# A minibinder for a Leucothrix thioredoxin-like fold domain-containing protein

Target sequence: MKLKWLVLPLIAVFVSFSHLSASTVDDTDTPRTEHVVIEENNLQKLSEEMKRNKLGLVIMFHAEYCDFCDRLEHELLQPMVRSGEYDDKVLIRKIQVDGAYDLVNFNGQQVSSDQLTTMYDASMTPTLVFLDAEGAEQAERILGYTTPDFFAAYVERAINKLHKAVSAQ

Starting binder: DDDDEYEFEFYNMYFDRKNGKRYYFTFYYYYDKDGNLYLHLEIEDSDGDRFSLDLYYDYRRRELEIYIEYEDGDN

Predicted complex (target, then binder):
């Protein structure tokens, strides 16, 4: 679309993306020798582990050609996986919104990755979603990428809220 | 470096599955050492069409400067 005449509706677009909270936390059985965030394809298996260990799930919805998704992964999520700082609280995974691969959802149903993305309304990337073992959001999702120092604090707050919710279950 | 320390910054990308286009949103602002405000807002699509708005507020002079740029993709 060509934007030759329009300056004006930009304020409304920016304001429309503010939202509310809830979440849960996990430690992954996935080997950490690669120190990478795993692209998830089986949420039912993951849910079983989350229940067993009282863990939440952090999903980054990401896309190809999303530089800030790559930055979020490399600058925040990979260090978190590598350090193990949150392993007693959350599993950390990613799901590609512009891919077309099969996955198993929380209910054990075969779905496509884009059906899952639609279910969570996660067409904006990066988006961090904070889920319990039933796939319910237990902390406010985080849309977009922001200043690393502030962003790390927002993510930590969400992880702690998620962990508290899961621990009370 | 230190001049790039934003007071606030926000970035996202919207993927439109219907047409395969990607829309990149950029927003940031900061105050320089003299208290002047710099604010940037930008939208770019995967074809390279880009709209940007830059605001500069000179605190001492109480003057606002606005720069708007539109760039067609394909060079």
């Amino acid at each position: 679309m060509k934007l030759k005449w329009l300056v004006l509706p930009l304020i409304a677009v920016f304001v429309s993306f503010s939202h509310l909270s809830a979440s849960t936390v996990d430690d992954t059985d996935t080997p950490r020798t690669e120190h990478v965030v795993i692209e998830e394809n089986n949420l039912q298996k993951l849910s079983e582990e989350m229940k067993r260990n009282k863990l939440g799930l952090v999903i980054m919805f990401h896309a190809e050609y999303c530089d800030f998704c790559d930055r979020l992964e490399h600058e925040l999520l990979q260090p978190m996986v590598r350090s193990g700082e949150y392993d007693d609280k959350v599993l950390i995974r990613k799901i590609q919104v512009d891919g077309a691969y099969d996955l198993v959802n929380f209910n054990g149903q075969q779905v496509s990755s884009d059906q899952l993305t639609t279910m969570y309304d996660a067409s904006m990337t990066p988006t961090l979603v904070f889920l319990d073992a039933e796939g319910a959001e237990q902390a406010e999702r985080i849309l977009g990428y922001t200043t690393p120092d502030f962003f790390a604090a927002y993510v930590e707050r969400a992880i702690n809220k998620l962990h508290k919710a899961v621990s009370a279950q | 470096d230190d001049d790039d320390e934003y007071e606030f910054e926000f970035y996202n990308m919207y993927f439109d599955r219907k047409n395969g286009k990607r829309y990149y949103f950029t927003f940031y602002y900061y105050y320089d050492k003299d208290g002047n405000l710099y604010l940037h807002l930008e939208i770019e699509d995967s074809d390279g069409d880009r709209f940007s708005l830059d605001l500069y507020y000179d605190y001492r002079r109480r003057e606002l400067e606005i720069y708007i740029e539109y760039e067609d993709g394909d060079n």

All structures here were predicted, and every change in binding came from a computational model's assessment of those interfaces, not from measurement.

## The binder's first strand

The first mutant combined E7K and F10Y. On the binder's first strand, Glu7 grazed the target's Phe150, while Phe10 lay against the target's Leu143 and Gly144. Computed binding fell sharply, and no reliable pose emerged. A hydroxyl may have suited that nonpolar patch poorly, but the charge reversal could also have been responsible.

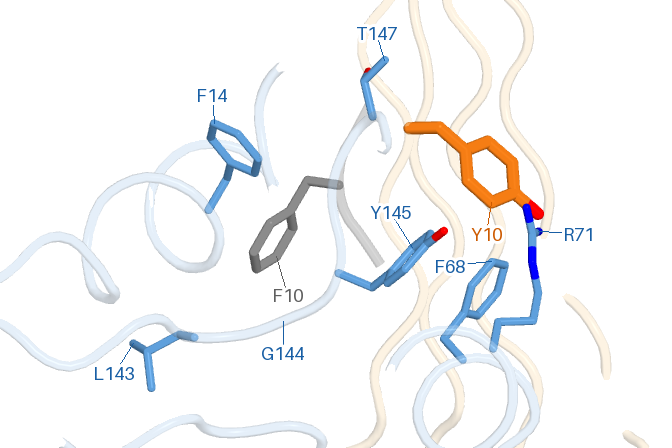
F10Y near the target's Leu143, Gly144 and Tyr145, with the old side chain gray, the new one orange and target residues blue. Throughout, dashed lines are the polar contacts of just the one model drawn; some don't hold up in repeat predictions, and the text doesn't count them.

Next came F15K with I68F. Binder Phe15 rested on the target's Val97 and Asp98 and shared a backbone hydrogen bond with its Ser123; binder Ile68, on strand five, had no lasting contact. The pair was predicted to weaken binding greatly, leaving the placement uncertain. Lysine may have been a poor substitute for a ring against valine, even with an acid nearby.

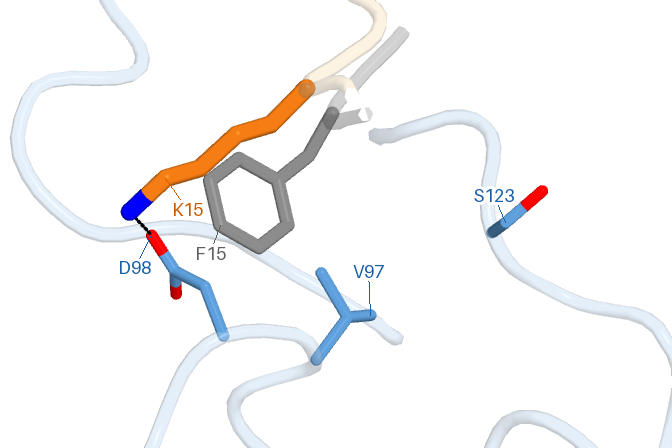
F15K beside the target's Val97, Asp98 and Ser123.

E9H was paired with Y24F. Binder Glu9 hydrogen-bonded through its backbone to the target's Thr146 and leaned on Thr147, while binder Tyr24, on strand two, hydrogen-bonded to the backbone of target Tyr65. This mutant scored below the current lead, still the starting design. In a shifted pose, His9 paired backbones with target Thr147 and touched Pro148, but Phe24 only rested against Tyr65. Losing the tyrosine's hydrogen bond may have outweighed the new contacts.

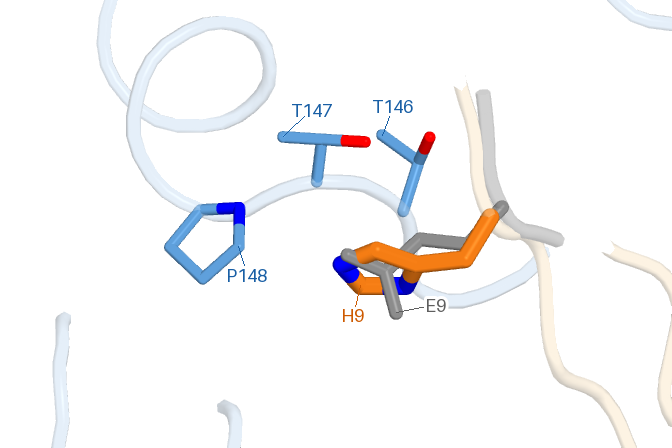
E9H with the target's Thr146, Thr147 and Pro148.

Y11F was tried alone. The binder's Tyr11 nestled against the target's Phe68 and Tyr145, pairing backbones with the latter. The swap was computed to be highly unfavorable, and the model could not settle on a pose. Only a hydroxyl had been removed, one with no identified hydrogen bond to the target, so the contacts did not explain the loss.

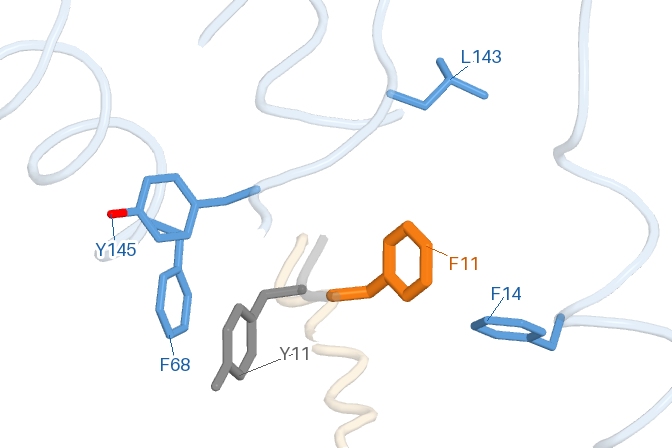
Y11F among the target's Phe14, Phe68, Leu143 and Tyr145.

Another mutant carried F8K and F15M. Binder Phe8 only brushed the target's Phe14, Thr146 and Thr147, whereas Phe15 covered its Val97 and Asp98. Computed binding went down steeply, with no dependable pose. Flexible methionine may not have replaced a flat ring, although the lysine's share was unknown.

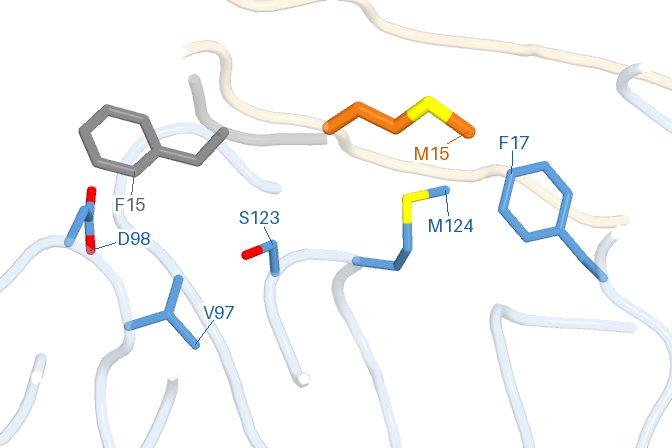
F15M near the target's Val97, Asp98, Ser123 and Met124.

## The wider sheet and its edge

Y70K changed a residue on the binder's fifth strand that had no persistent target contact. It scored about level with the current lead and was not kept. The pose moved, but Lys70 also stayed clear of the target, which probably explained the tolerance.

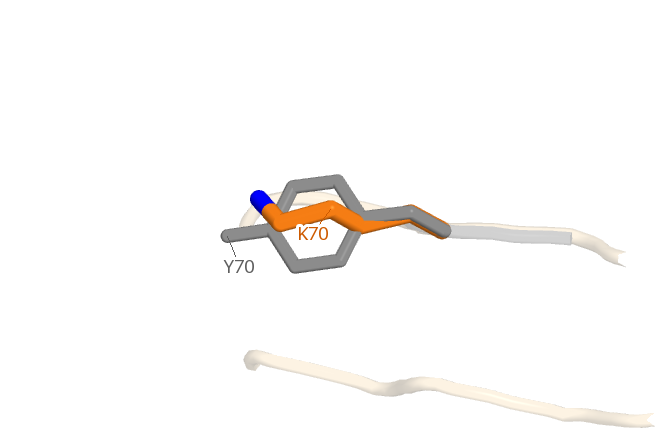
Y70K, with no target residue close enough to be drawn.

Y11F was then combined with Y70V, altering both the binder ring against target Phe68 and Tyr145 and the noncontacting Tyr70. The mutant scored far below the current lead and had no credible pose. Y11F had done the same alone, so it was the likely cause.

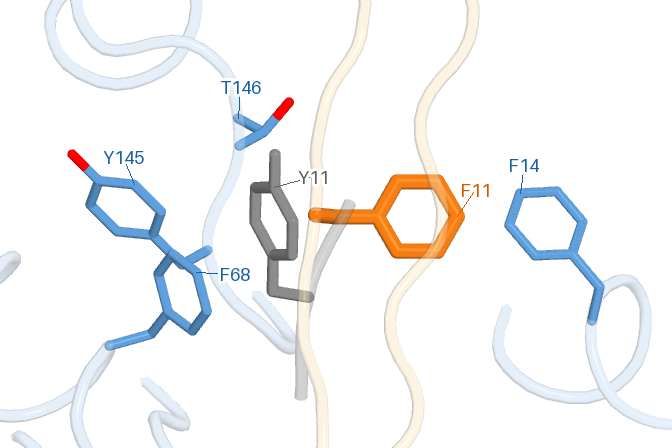
Y11F with the target's Phe14, Phe68, Tyr145 and Thr146.

E9D shortened the binder residue beside target Thr146 and Thr147, while F27W enlarged a second-strand ring that skimmed target Phe14. Together they were predicted to weaken binding severely, and no trustworthy complex formed. Aspartate generally suits strands poorly and tryptophan needs room, so either could have disturbed the sheet.

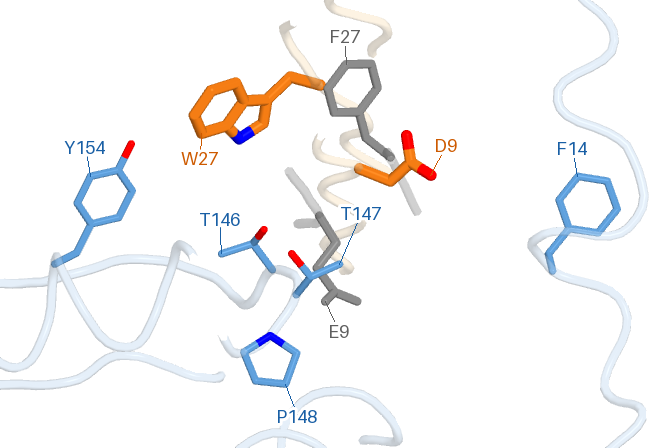
E9D and F27W with the target's Phe14, Thr146, Thr147 and Pro148.

F27L came with I43L. Binder Phe27 had only its light touch on target Phe14, and Ile43, on strand three, had no stable contact. Computed binding dropped a long way, without a reliable pose. Such sparse contacts offered no explanation; the binder's own packing may have suffered.

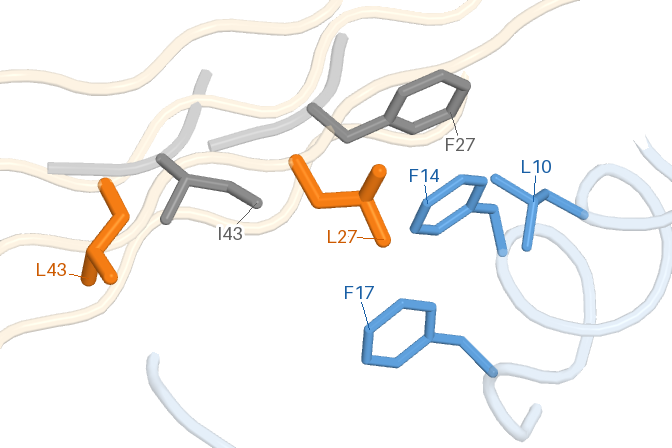
F27L and I43L near the target's Leu10, Phe14 and Phe17.

## Around the target's Met124 and Thr125

N12G removed a first-strand side chain that had pressed on the target's Met124. Computed binding went up, and this mutant became the current lead. Gly12 scarcely touched target Met124 and Thr125, but the pose shifted: binder Phe10 reached Met124, and binder Glu9 and Tyr11 reached Pro148. Glu9 also traded its bond to target Thr146 and its packing on Thr147 for backbone pairing with Thr147. Removing the asparagine probably let the strand seat more comfortably.

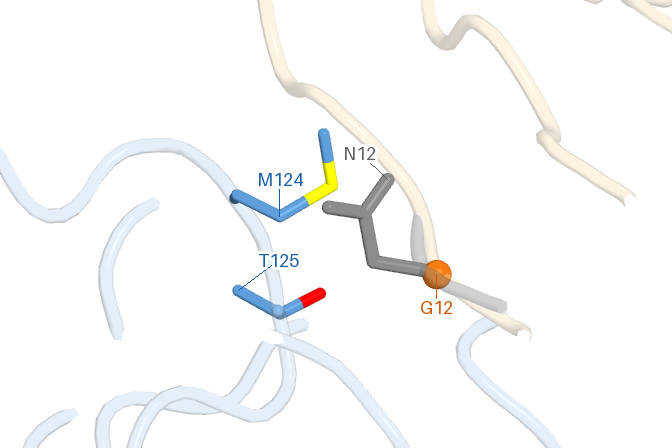
N12G opposite the target's Met124 and Thr125.

On this background, M13V replaced a binder residue that touched the target's Cys66 and bonded through its backbone to Thr125. Computed binding was essentially unchanged, and the swap was not adopted. Val13 kept the backbone bonds and leaned on target Tyr65 instead. As the pose moved, binder Arg17 gained a salt bridge to target Asp114, while contacts with target Pro148, Asp98 and Glu64 were lost. These changes apparently cancelled.

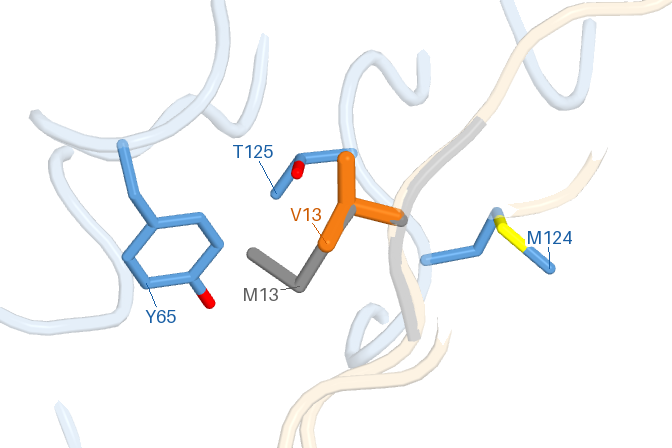
M13V with the target's Tyr65, Met124 and Thr125.

M13S and F15G trimmed the binder side chains lying on target Cys66 and Asp98, respectively. The combination was computed to be unfavorable. Ser13 still bonded to target Thr125, but Gly15 lost touch with the target, including the backbone bond to Ser123. In the altered pose, binder Tyr14 left target Met124, and binder Arg22 left Glu64 and Tyr65. The missing ring was a plausible cause, though it was not tested alone.

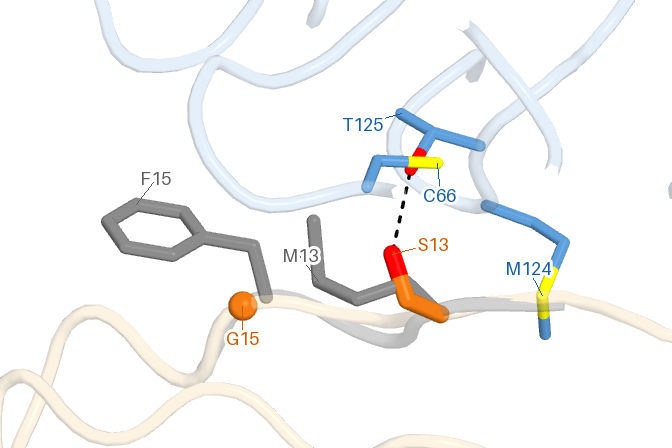
M13S and F15G with the target's Cys66, Met124 and Thr125.

## The first two strands and their connecting loop

Y11V was joined by R22F. Binder Tyr11 sat against target Phe68, Tyr145 and Pro148; binder Arg22, on strand two, formed a salt bridge with target Asp98, bonded to the backbone of Glu64 and lay along Tyr65. The mutant scored far below the current lead, with no convincing pose. Valine offered less surface and phenylalanine could not make arginine's polar bonds, so both may have contributed.

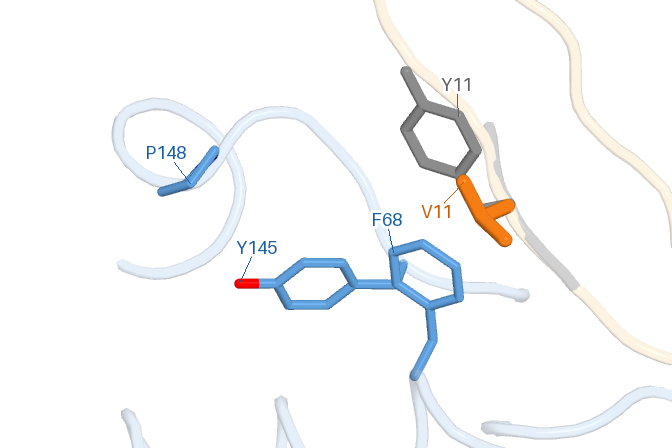
Y11V beside the target's Phe68, Tyr145 and Pro148.

E9K and Y11N changed the binder residues that paired backbones with target Thr147 and Tyr145 and together covered Pro148. They were predicted to weaken binding. In a shifted pose, Lys9 merely grazed target Tyr145 and Thr146. Asn11 kept its backbone bond and touched target Phe68, but no longer packed against Tyr145 or Pro148. This end of the strand seemed to have loosened.

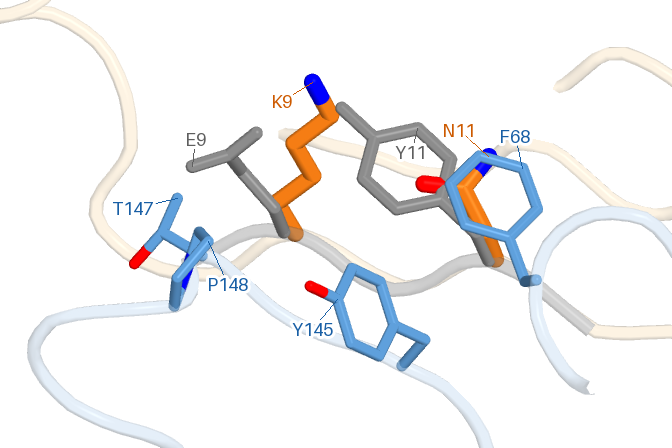
Y11N and E9K with the target's Phe68, Tyr145, Thr147 and Pro148.

R17I was tested with Y24W. In the binder's loop, Arg17 bonded to the backbone of target Val97 and touched Asp114; binder Tyr24 bonded to the backbone of target Tyr65. The pair was predicted to strengthen binding, and both swaps joined N12G in the current lead. Ile17 packed against the target's helical Asp114 and Thr117, and binder Phe15 regained target Val97. Trp24 preserved the bond to Tyr65, presumably through its ring NH, a donor that phenylalanine lacked. Closer packing may have helped, but neither swap could be credited separately.

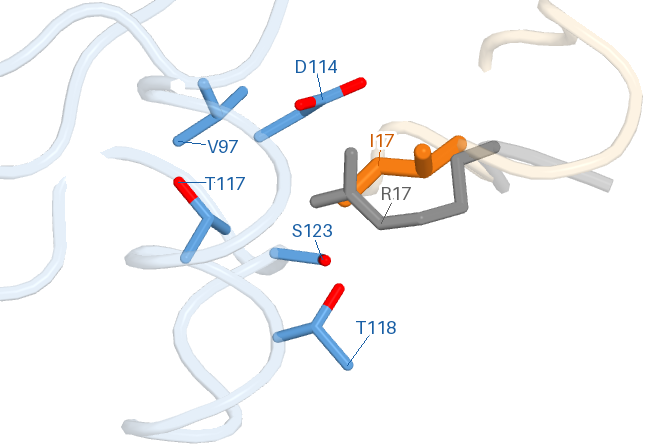
R17I with the target's Val97, Asp114, Thr117 and Thr118.

F15A and F25H replaced two binder rings, one on target Val97 and Asp98 and the other, from strand two, on target Met124. Computed binding went down heavily. Ala15 only brushed target Ala63 and Ser123, and His25 made no lasting contact. The pose shifted, pulling binder Glu9 off target Thr147 and Pro148 and ending Tyr11's packing on Tyr145. The rings had probably helped hold the whole strand in place.

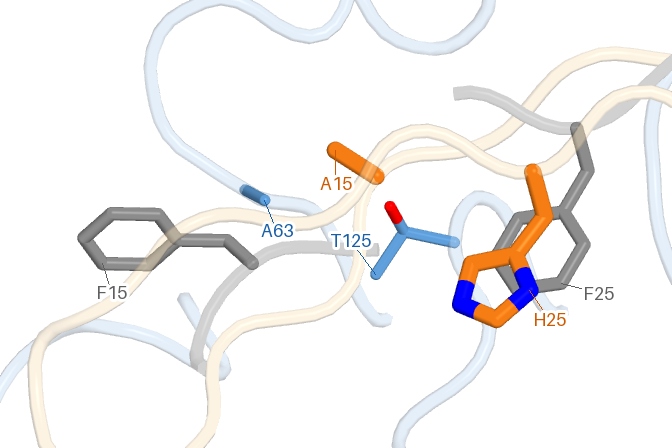
F15A and F25H with the target's Ala63 and Thr125.

Y11F returned alongside F27L. Binder Tyr11 lay against target Phe68 and Tyr145, while Phe27 now had no regular contact. This mutant scored below the current lead. Phe11 kept the backbone bond and touched target Phe68 and Pro148, but stopped packing on Tyr145; Leu27 stayed off the target. The hydroxyl may have helped orient the ring, although F27L could have shared the blame.

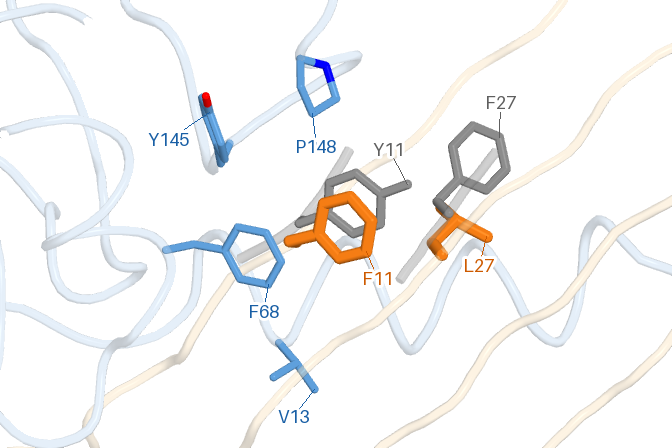
Y11F and F27L with the target's Val13, Phe68, Tyr145 and Pro148.

## The complete interface

The best design carried N12G, R17I and Y24W. It had a confidently predicted interface, and its computed binding was far above that of the starting design.

Final binder: DDDDEYEFEFYGMYFDIKNGKRYWFTFYYYYDKDGNLYLHLEIEDSDGDRFSLDLYYDYRRRELEIYIEYEDGDN

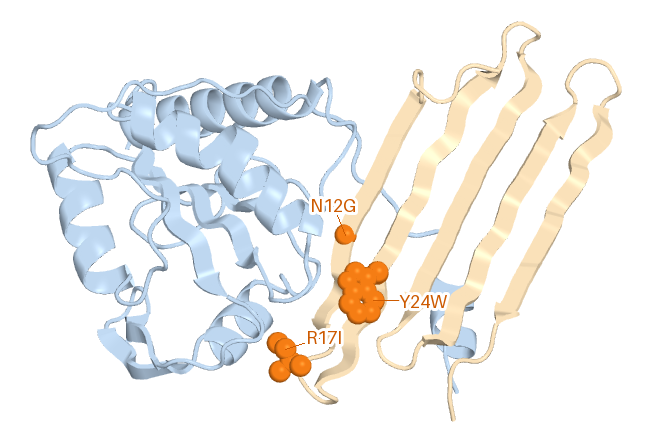
The final complex, with the target pale blue, the binder pale orange and the changed side chains as orange spheres.

The predictions favored a first strand whose positions 9, 11, 13 and 15 paired backbones with the target's Thr147, Tyr145, Thr125 and Ser123. Along it, they preferred tyrosine at 11 against target Phe68 and Tyr145, glycine over asparagine at 12, and phenylalanine at 15 over target Val97 and Asp98. Either methionine or valine served at 13.

Nearby, the favored binder had isoleucine at 17 against the target's helix, arginine at 22 for target Asp98, and an aromatic hydrogen-bond donor at 24 for the backbone of target Tyr65. Binder Phe10 and Phe25 covered target Met124. Binder Tyr23, Ile43, Phe51 and Tyr70 also met the target's hydrophobic N-terminal helix, though the value of those contacts was not isolated.

The predictions argued most directly against removing the hydroxyl of binder Tyr11. Every mutant that replaced binder Glu9, Phe15 or Phe27 also lost computed binding, but always with a second swap present, so those warnings were less certain.